Researcher: The target is Regulator of G-protein signaling 2-like from Cyprininae, possibly just one domain of it, with this sequence: MCALKLYTFFILSWKCGLTALRMFMKSEHSEENIEFWMACEEFKKIRSRSKLESRAKTIYDKFIRPDSPKEINLDFYTRESLQQSLLIPTQSSFKAAQNRAYFLMEHNSYPRFLDSELYHRLCRFAAGER

The starting binder is a nanobody, numbered sequentially rather than by an antibody scheme: EVQLLESGGGLVQAGDSLRLSCAASGRTRHLRVSGWFRQAPGKEREFVAAINWSGGSTYYADSVKGRFTISRDNAKNTVYLQMNSLKPEDTAIYYCAAETFPTTSLLYRPDFYAYWGQGTQVTVSS

In silico complex, binder last:
Amino acid sequence: MCALKLYTFFILSWKCGLTALRMFMKSEHSEENIEFWMACEEFKKIRSRSKLESRAKTIYDKFIRPDSPKEINLDFYTRESLQQSLLIPTQSSFKAAQNRAYFLMEHNSYPRFLDSELYHRLCRFAAGER
Amino acid sequence: EVQLLESGGGLVQAGDSLRLSCAASGRTRHLRVSGWFRQAPGKEREFVAAINWSGGSTYYADSVKGRFTISRDNAKNTVYLQMNSLKPEDTAIYYCAAETFPTTSLLYRPDFYAYWGQGTQVTVSS
């Protein structure tokens, strides 16, 4: 049951699945995309304009700034669109960049995760507790 | 990485003018904001002026309005601070700063800027 046709969206919406995928990606030193994706999910919940601007700067410094510690891979157009939106950040400012991070996880890290011991342990855990 | 190199500081008399330059090199195409800060002996680093690279909007501390002008040469990746009618209280180390995150509300804060020059001394004698 758990091993069959789990799409990236389902694993990201499940707390234990999200944790396992993040641990797997961290073991490969490729966790920037899932950590960025998670930060964007929390960003969407912010209602205060001042908190939006402050959090946007934090996300930018960690994941977007050239040569940042966990710089994600953005194409030119996505980066330019993001730059324009950040002058007046909204809850959707990172949407295109978040979609890119999701795409990279789905096509790169996630197939390898499905073959990992972490995934098999997750499936055993889910089968025993669901 | 972005490197900033200041020049143009020196010793002048009250009422004189100086022009400071800040040349940016490295990965400069993402720069969005440049600023000048200064630090007098025994004081905290304070905001002097800033310029938004895309729109060219300029911002000044009240203490320098009407006397100082910040400007930018896009082709040279250089930002200038024209300082006219200098006073002894303008004596300080002047720092160039730059940032890639676009803003209109955070540009007066030193902790906003990711990149800094080493500073140039401006001394105004009475």

Where does it sit?

Modeller: On a mostly helical surface of the target. One side offers Glu53, Ala56, Lys57, Tyr60 and Asp61, followed by a loop carrying Arg65, Pro66 and Asp67. The other offers Glu80, Gln83, Leu86 and Leu87, with Pro89 just beyond. The nanobody reaches it mainly through CDR3, with help from CDR1. All the structures and changes in binding here are computed, not measured.

Researcher: The first step is R32Q+E99A. Arg32 in CDR1 forms a salt bridge with the target's Glu80. Glu99 in CDR3 forms one with the target's Arg65, but also lies near the like charge of Asp61. What happens?

Modeller: The pair is predicted to destabilize the complex severely, and no reliable binding pose emerges. Removing two salt bridges probably costs more than relieving one repulsion returns, though neither substitution can be blamed individually.

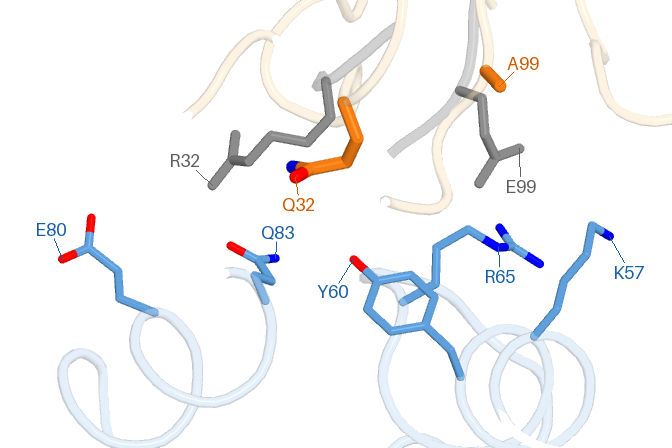
Binder substitutions R32Q+E99A near the target's Lys57, Tyr60, Arg65, Glu80 and Gln83, with old side chains gray, new ones orange and target residues blue. The close-ups each come from a single predicted structure, whose polar contacts are dashed; a bond that most other predictions lack is treated as absent in the text.

Researcher: What about P102L? This CDR3 proline rests against the target's Leu86 and Leu87.

Modeller: Predicted binding is far weaker, with no trustworthy pose. Leucine is still hydrophobic, but it is longer and lacks the ring that restrains the backbone. It may fit poorly with the surrounding loop as it stands.

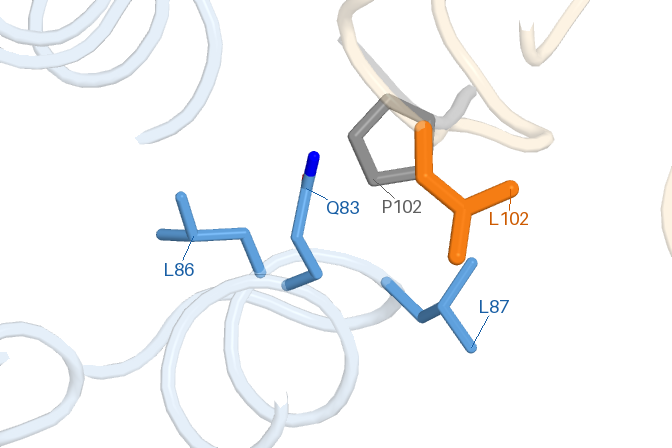
P102L with the target's Gln83, Leu86 and Leu87.

Researcher: And L106M, where the CDR3 leucine lies against the target's Glu53?

Modeller: That is expected to be a stronger binder, and it becomes the baseline. Met106 touches the same glutamate. An unbranched, flexible chain may settle there more easily, but the contacts show no clear cause.

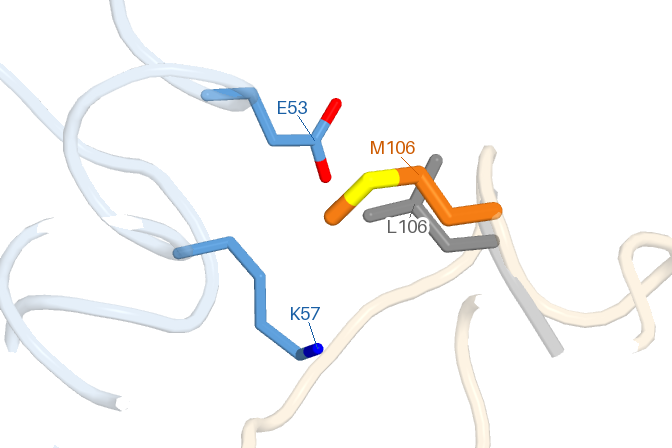
L106M with the target's Glu53 and Lys57.

Researcher: Next is A114M. Ala114 in CDR3 only grazes the target's Arg65.

Modeller: It is predicted to be tolerated, without a gain, so the baseline keeps alanine. Methionine does reach Arg65 and lean against it, but contact with a flexible, charged side chain may be worth little.

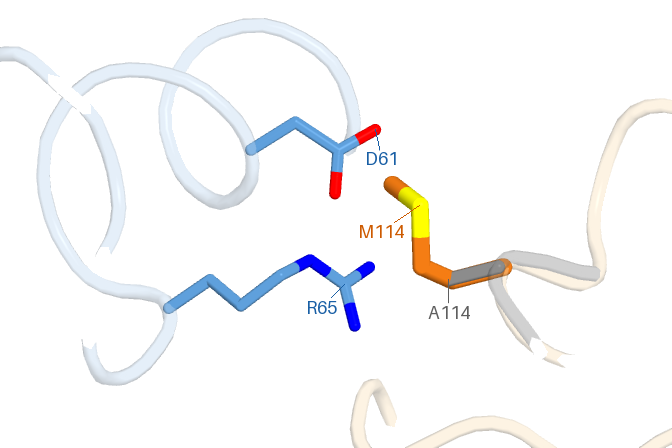
A114M with the target's Asp61 and Arg65.

Researcher: How about F112N? Phe112 in CDR3 lies along the target's Lys57 and also hydrogen bonds to it through the backbone.

Modeller: It ranks far lower, and the complex has no dependable pose. Lysine has a long hydrocarbon stem beneath its charge, which a small polar asparagine would probably cover poorly.

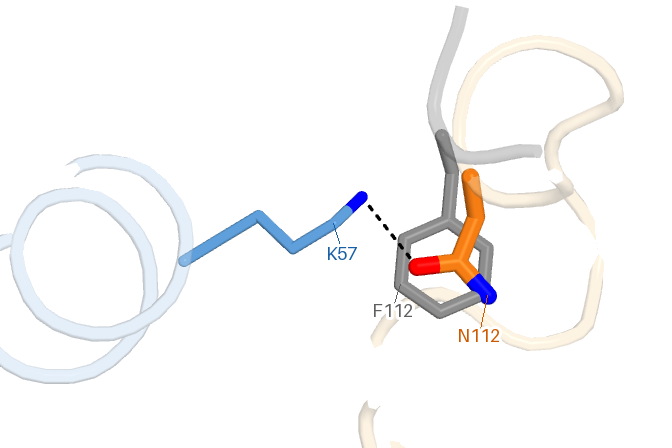
F112N with the target's Lys57.

Researcher: Ser105 in CDR3 hydrogen bonds to the target's Glu53. What does S105K do?

Modeller: Predicted binding is weaker. Despite the opposite charges, Lys105 makes no lasting contact with the target, and Met106 also leaves Glu53. The binder's Glu1 gains a backbone hydrogen bond to the target's Asp67, and Ala114 settles against Arg65, without making up the loss. Lysine seems too long for a bond that serine makes at close range.

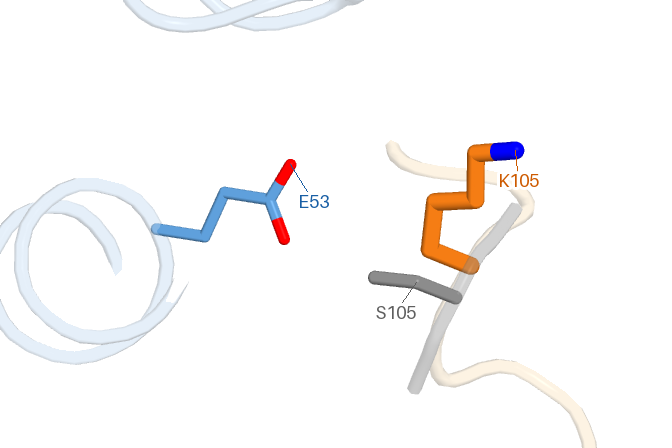
S105K with the target's Glu53.

Researcher: Then Y115W, at a CDR3 tyrosine that just brushes the target's Arg65?

Modeller: This is expected to be a weaker binder. Tryptophan makes the same marginal contact, so the larger ring adds nothing visible, and the contacts leave the decline unexplained.

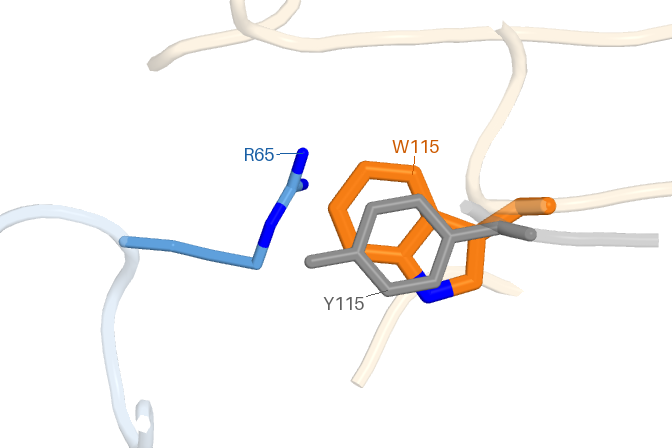
Y115W with the target's Arg65.

Researcher: Take F112I, again replacing the phenylalanine that covers the target's Lys57 and bonds to it through the backbone.

Modeller: It ranks about level with the baseline and is not carried forward. Isoleucine keeps the side-chain contact with Lys57 but loses the hydrogen bond. Elsewhere, Arg32 pairs with the target's Glu80, a bridge absent from the current baseline, and Pro102 reaches Gln83, while Met106 leaves Glu53. Set beside asparagine, this suggests that position 112 needs hydrophobic bulk more than an aromatic ring.

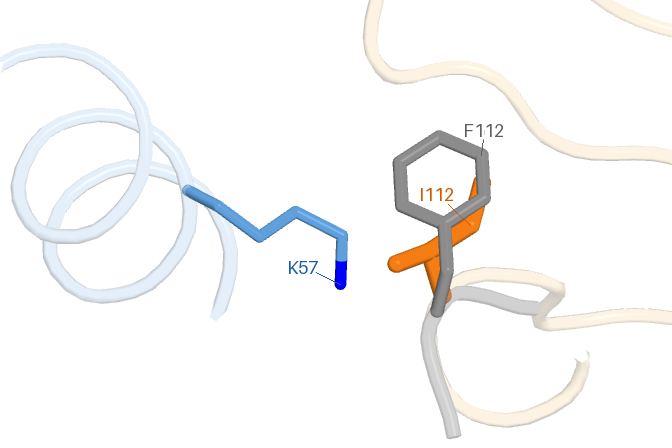
F112I with the target's Lys57.

Researcher: What does P102Y do to the proline's spot against the target's Leu86 and Leu87?

Modeller: It is predicted to be highly damaging, leaving no credible pose. A large aromatic side chain may crowd that spot, and the loop also loses proline's stiffness.

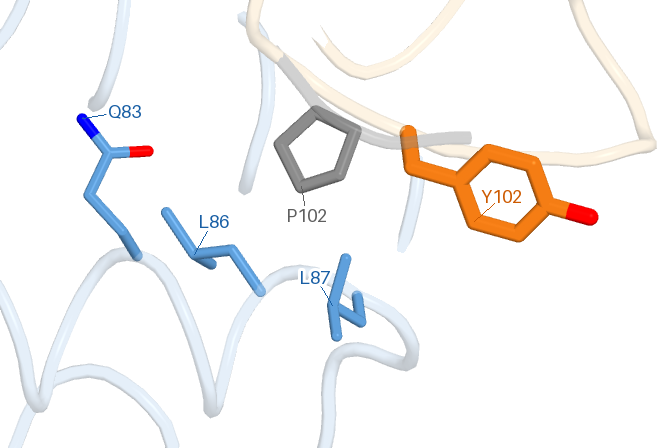
P102Y with the target's Gln83, Leu86 and Leu87.

Researcher: Now F101L+P102H. Phe101 in CDR3 nestles among the target's Ala56, Lys57, Tyr60 and Leu86, while Pro102 meets Leu86 and Leu87.

Modeller: Together they are predicted to destabilize the complex greatly, and again no pose is reliable. A polar histidine may suit the two target leucines badly, and position 101 loses surface, but this step cannot separate those effects.

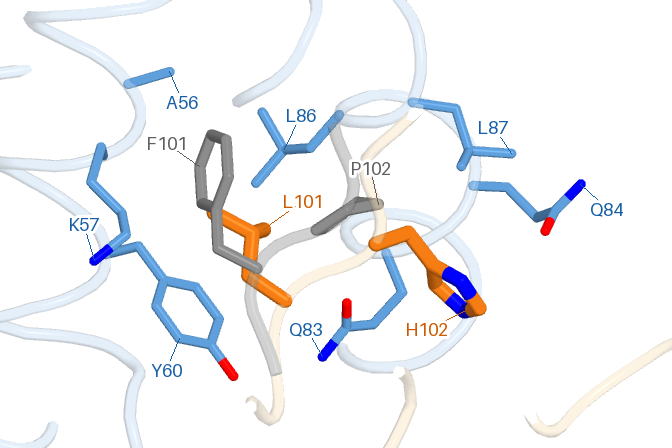
F101L+P102H with the target's Ala56, Lys57, Tyr60, Gln83, Gln84, Leu86 and Leu87.

Researcher: And T103I? The CDR3 threonine hydrogen bonds to the target's Glu53.

Modeller: The design ranks lower. Isoleucine touches the target's Glu53 and Pro89, but has no hydroxyl to offer the carboxylate. The binder's Arg27 also loses its salt bridge to Asp67, and Met106 its contact with Glu53. The nonpolar contact apparently does not replace these polar ones.

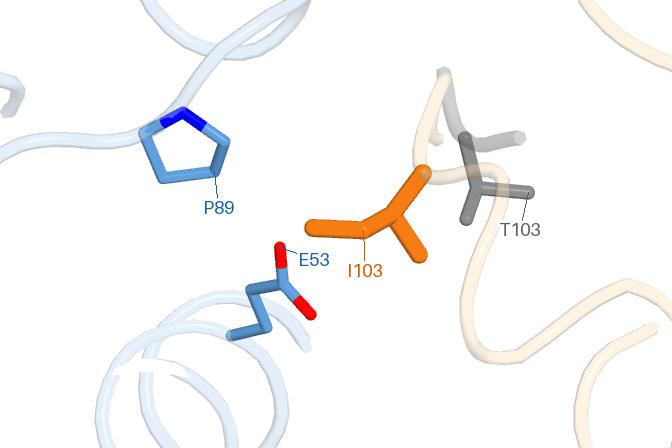
T103I with the target's Glu53 and Pro89.

Researcher: What about F101L+P102L? That replaces the same phenylalanine, against the target's Ala56, Lys57, Tyr60 and Leu86, and the proline against Leu86 and Leu87.

Modeller: Predicted binding is essentially unchanged, so the baseline stays. Leu101 keeps all those partners except Ala56. Leu102 touches Leu87 and makes a backbone hydrogen bond to the target's Gln83. In CDR1, Arg27 lies against Asp67, His30 against Pro66, and Arg32 bridges to Glu80, while Met106 leaves Glu53.

A smaller residue at 101 may let the loop shift to accommodate leucine at 102, though not histidine. That is tentative, because the step with P102L alone also lacks L106M.

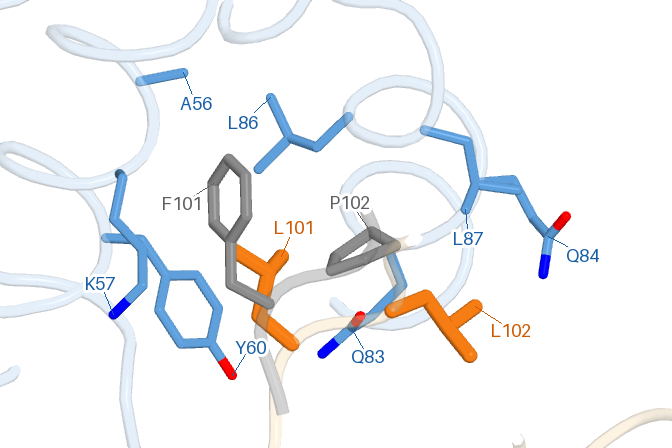
F101L+P102L with the target's Ala56, Lys57, Tyr60, Gln83, Gln84, Leu86 and Leu87.

Researcher: Next, L107Y. Leu107 is in CDR3 but has no consistent contact with the target.

Modeller: It is predicted to be advantageous and joins L106M in the baseline. Tyr107 stays clear of the target too, but the binder's Thr100 gains a backbone hydrogen bond to the target's Gln83. The effect is probably indirect, perhaps through the way CDR3 is supported.

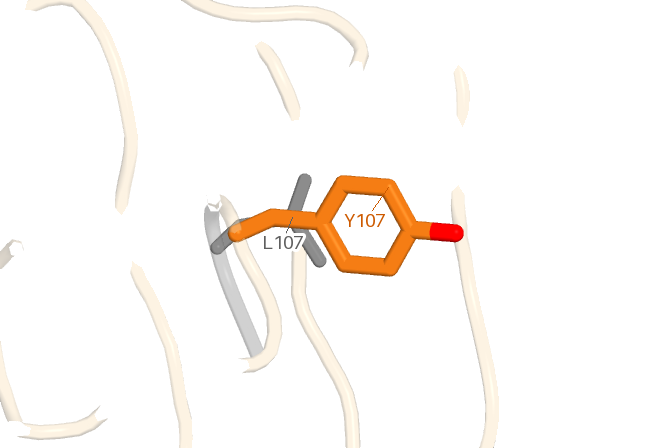
L107Y, with no target residue near enough to be drawn.

Researcher: And S54M+T104L? The binder's Ser54, in CDR2, does not normally touch the target, whereas Thr104 in CDR3 rests against the target's Leu87.

Modeller: This pair is predicted to stabilize the complex, and both are carried forward. Met54 now meets Leu87, while Leu104 makes no persistent target contact. Pro102 reaches Gln83, and Thr103 lies against Glu53 and forms a hydrogen bond with Leu86, backbone to backbone. Met106 leaves Glu53. Methionine may cover the leucine well while CDR3 reseats, but neither substitution can take the credit alone.

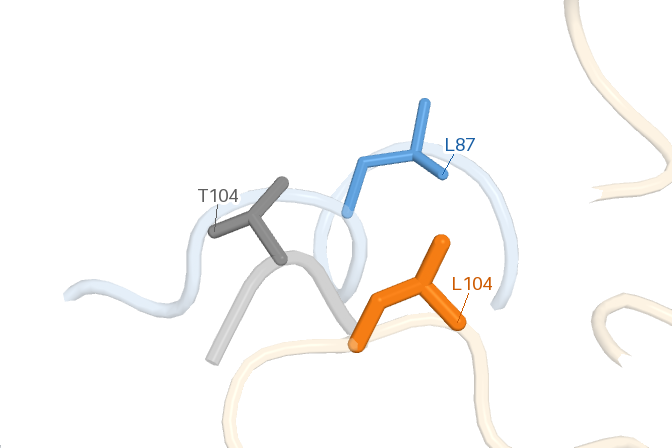
T104L with the target's Leu87.

Researcher: How does S105K fare on this baseline, where the serine still hydrogen bonds to the target's Glu53?

Modeller: It is expected to be a much weaker binder. Lys105 scarcely reaches Glu53, Thr103 stops resting against that glutamate, and Glu99 loses its contact with the target's Lys57. In both backgrounds, a complementary charge seems unable to replace a short, well-placed hydroxyl.

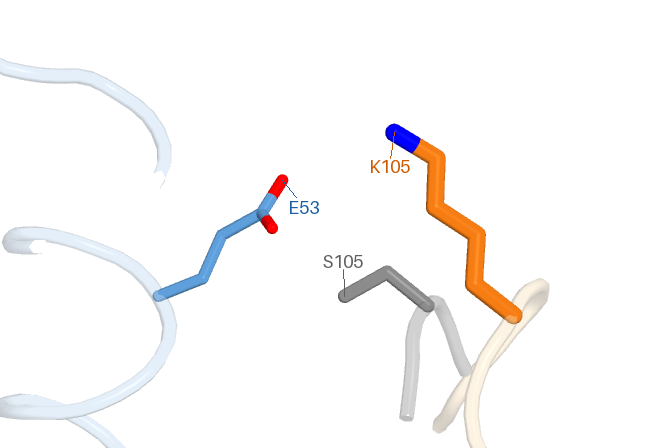
S105K with the target's Glu53.

Researcher: Which design comes out best overall?

Modeller: The one carrying S54M+T104L+L106M+L107Y. It ranks far higher than the start, although its predicted interface is only moderately certain. Its sequence is: EVQLLESGGGLVQAGDSLRLSCAASGRTRHLRVSGWFRQAPGKEREFVAAINWMGGSTYYADSVKGRFTISRDNAKNTVYLQMNSLKPEDTAIYYCAAETFPTLSMYYRPDFYAYWGQGTQVTVSS

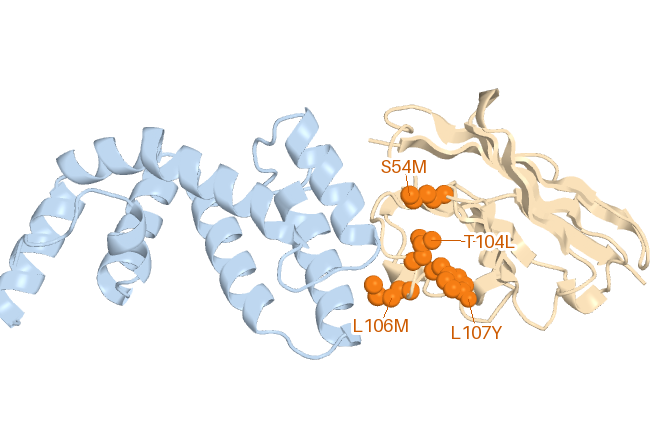
The whole final complex, with the target pale blue, the binder pale orange and side chains that differ from the start shown as orange spheres.

Researcher: So what does this target want from a binder?

Modeller: The predictions favor a CDR3 with a hydrophobic centre and precise polar contacts around it. Phe101 fits among the target's Ala56, Lys57 and Tyr60, and Pro102 against Gln83, Leu86 and Leu87. Position 112 needs a sizeable nonpolar side chain over Lys57, with phenylalanine or isoleucine serving about equally.

Small hydroxyl side chains suit the polar positions. In the final model, Ser105 bonds to the target's Glu53, Thr103 to the backbone of Leu86, and Thr100 to Tyr60 and Arg65. Glu99 pairs with Arg65, and CDR1 meets Glu80 through Arg29 and His30. Methionine at 106 and tyrosine at 107 are favored despite lacking steady target contacts in that model, as is Met54 against Leu87 when paired with Leu104.

The predictions argue against lysine at 105, isoleucine at 103, asparagine at 112, tryptophan at 115, and removing the charges at 32 and 99 together. Pro102 is best retained, since its only tolerated replacement is leucine alongside Leu101, and that brings no predicted gain.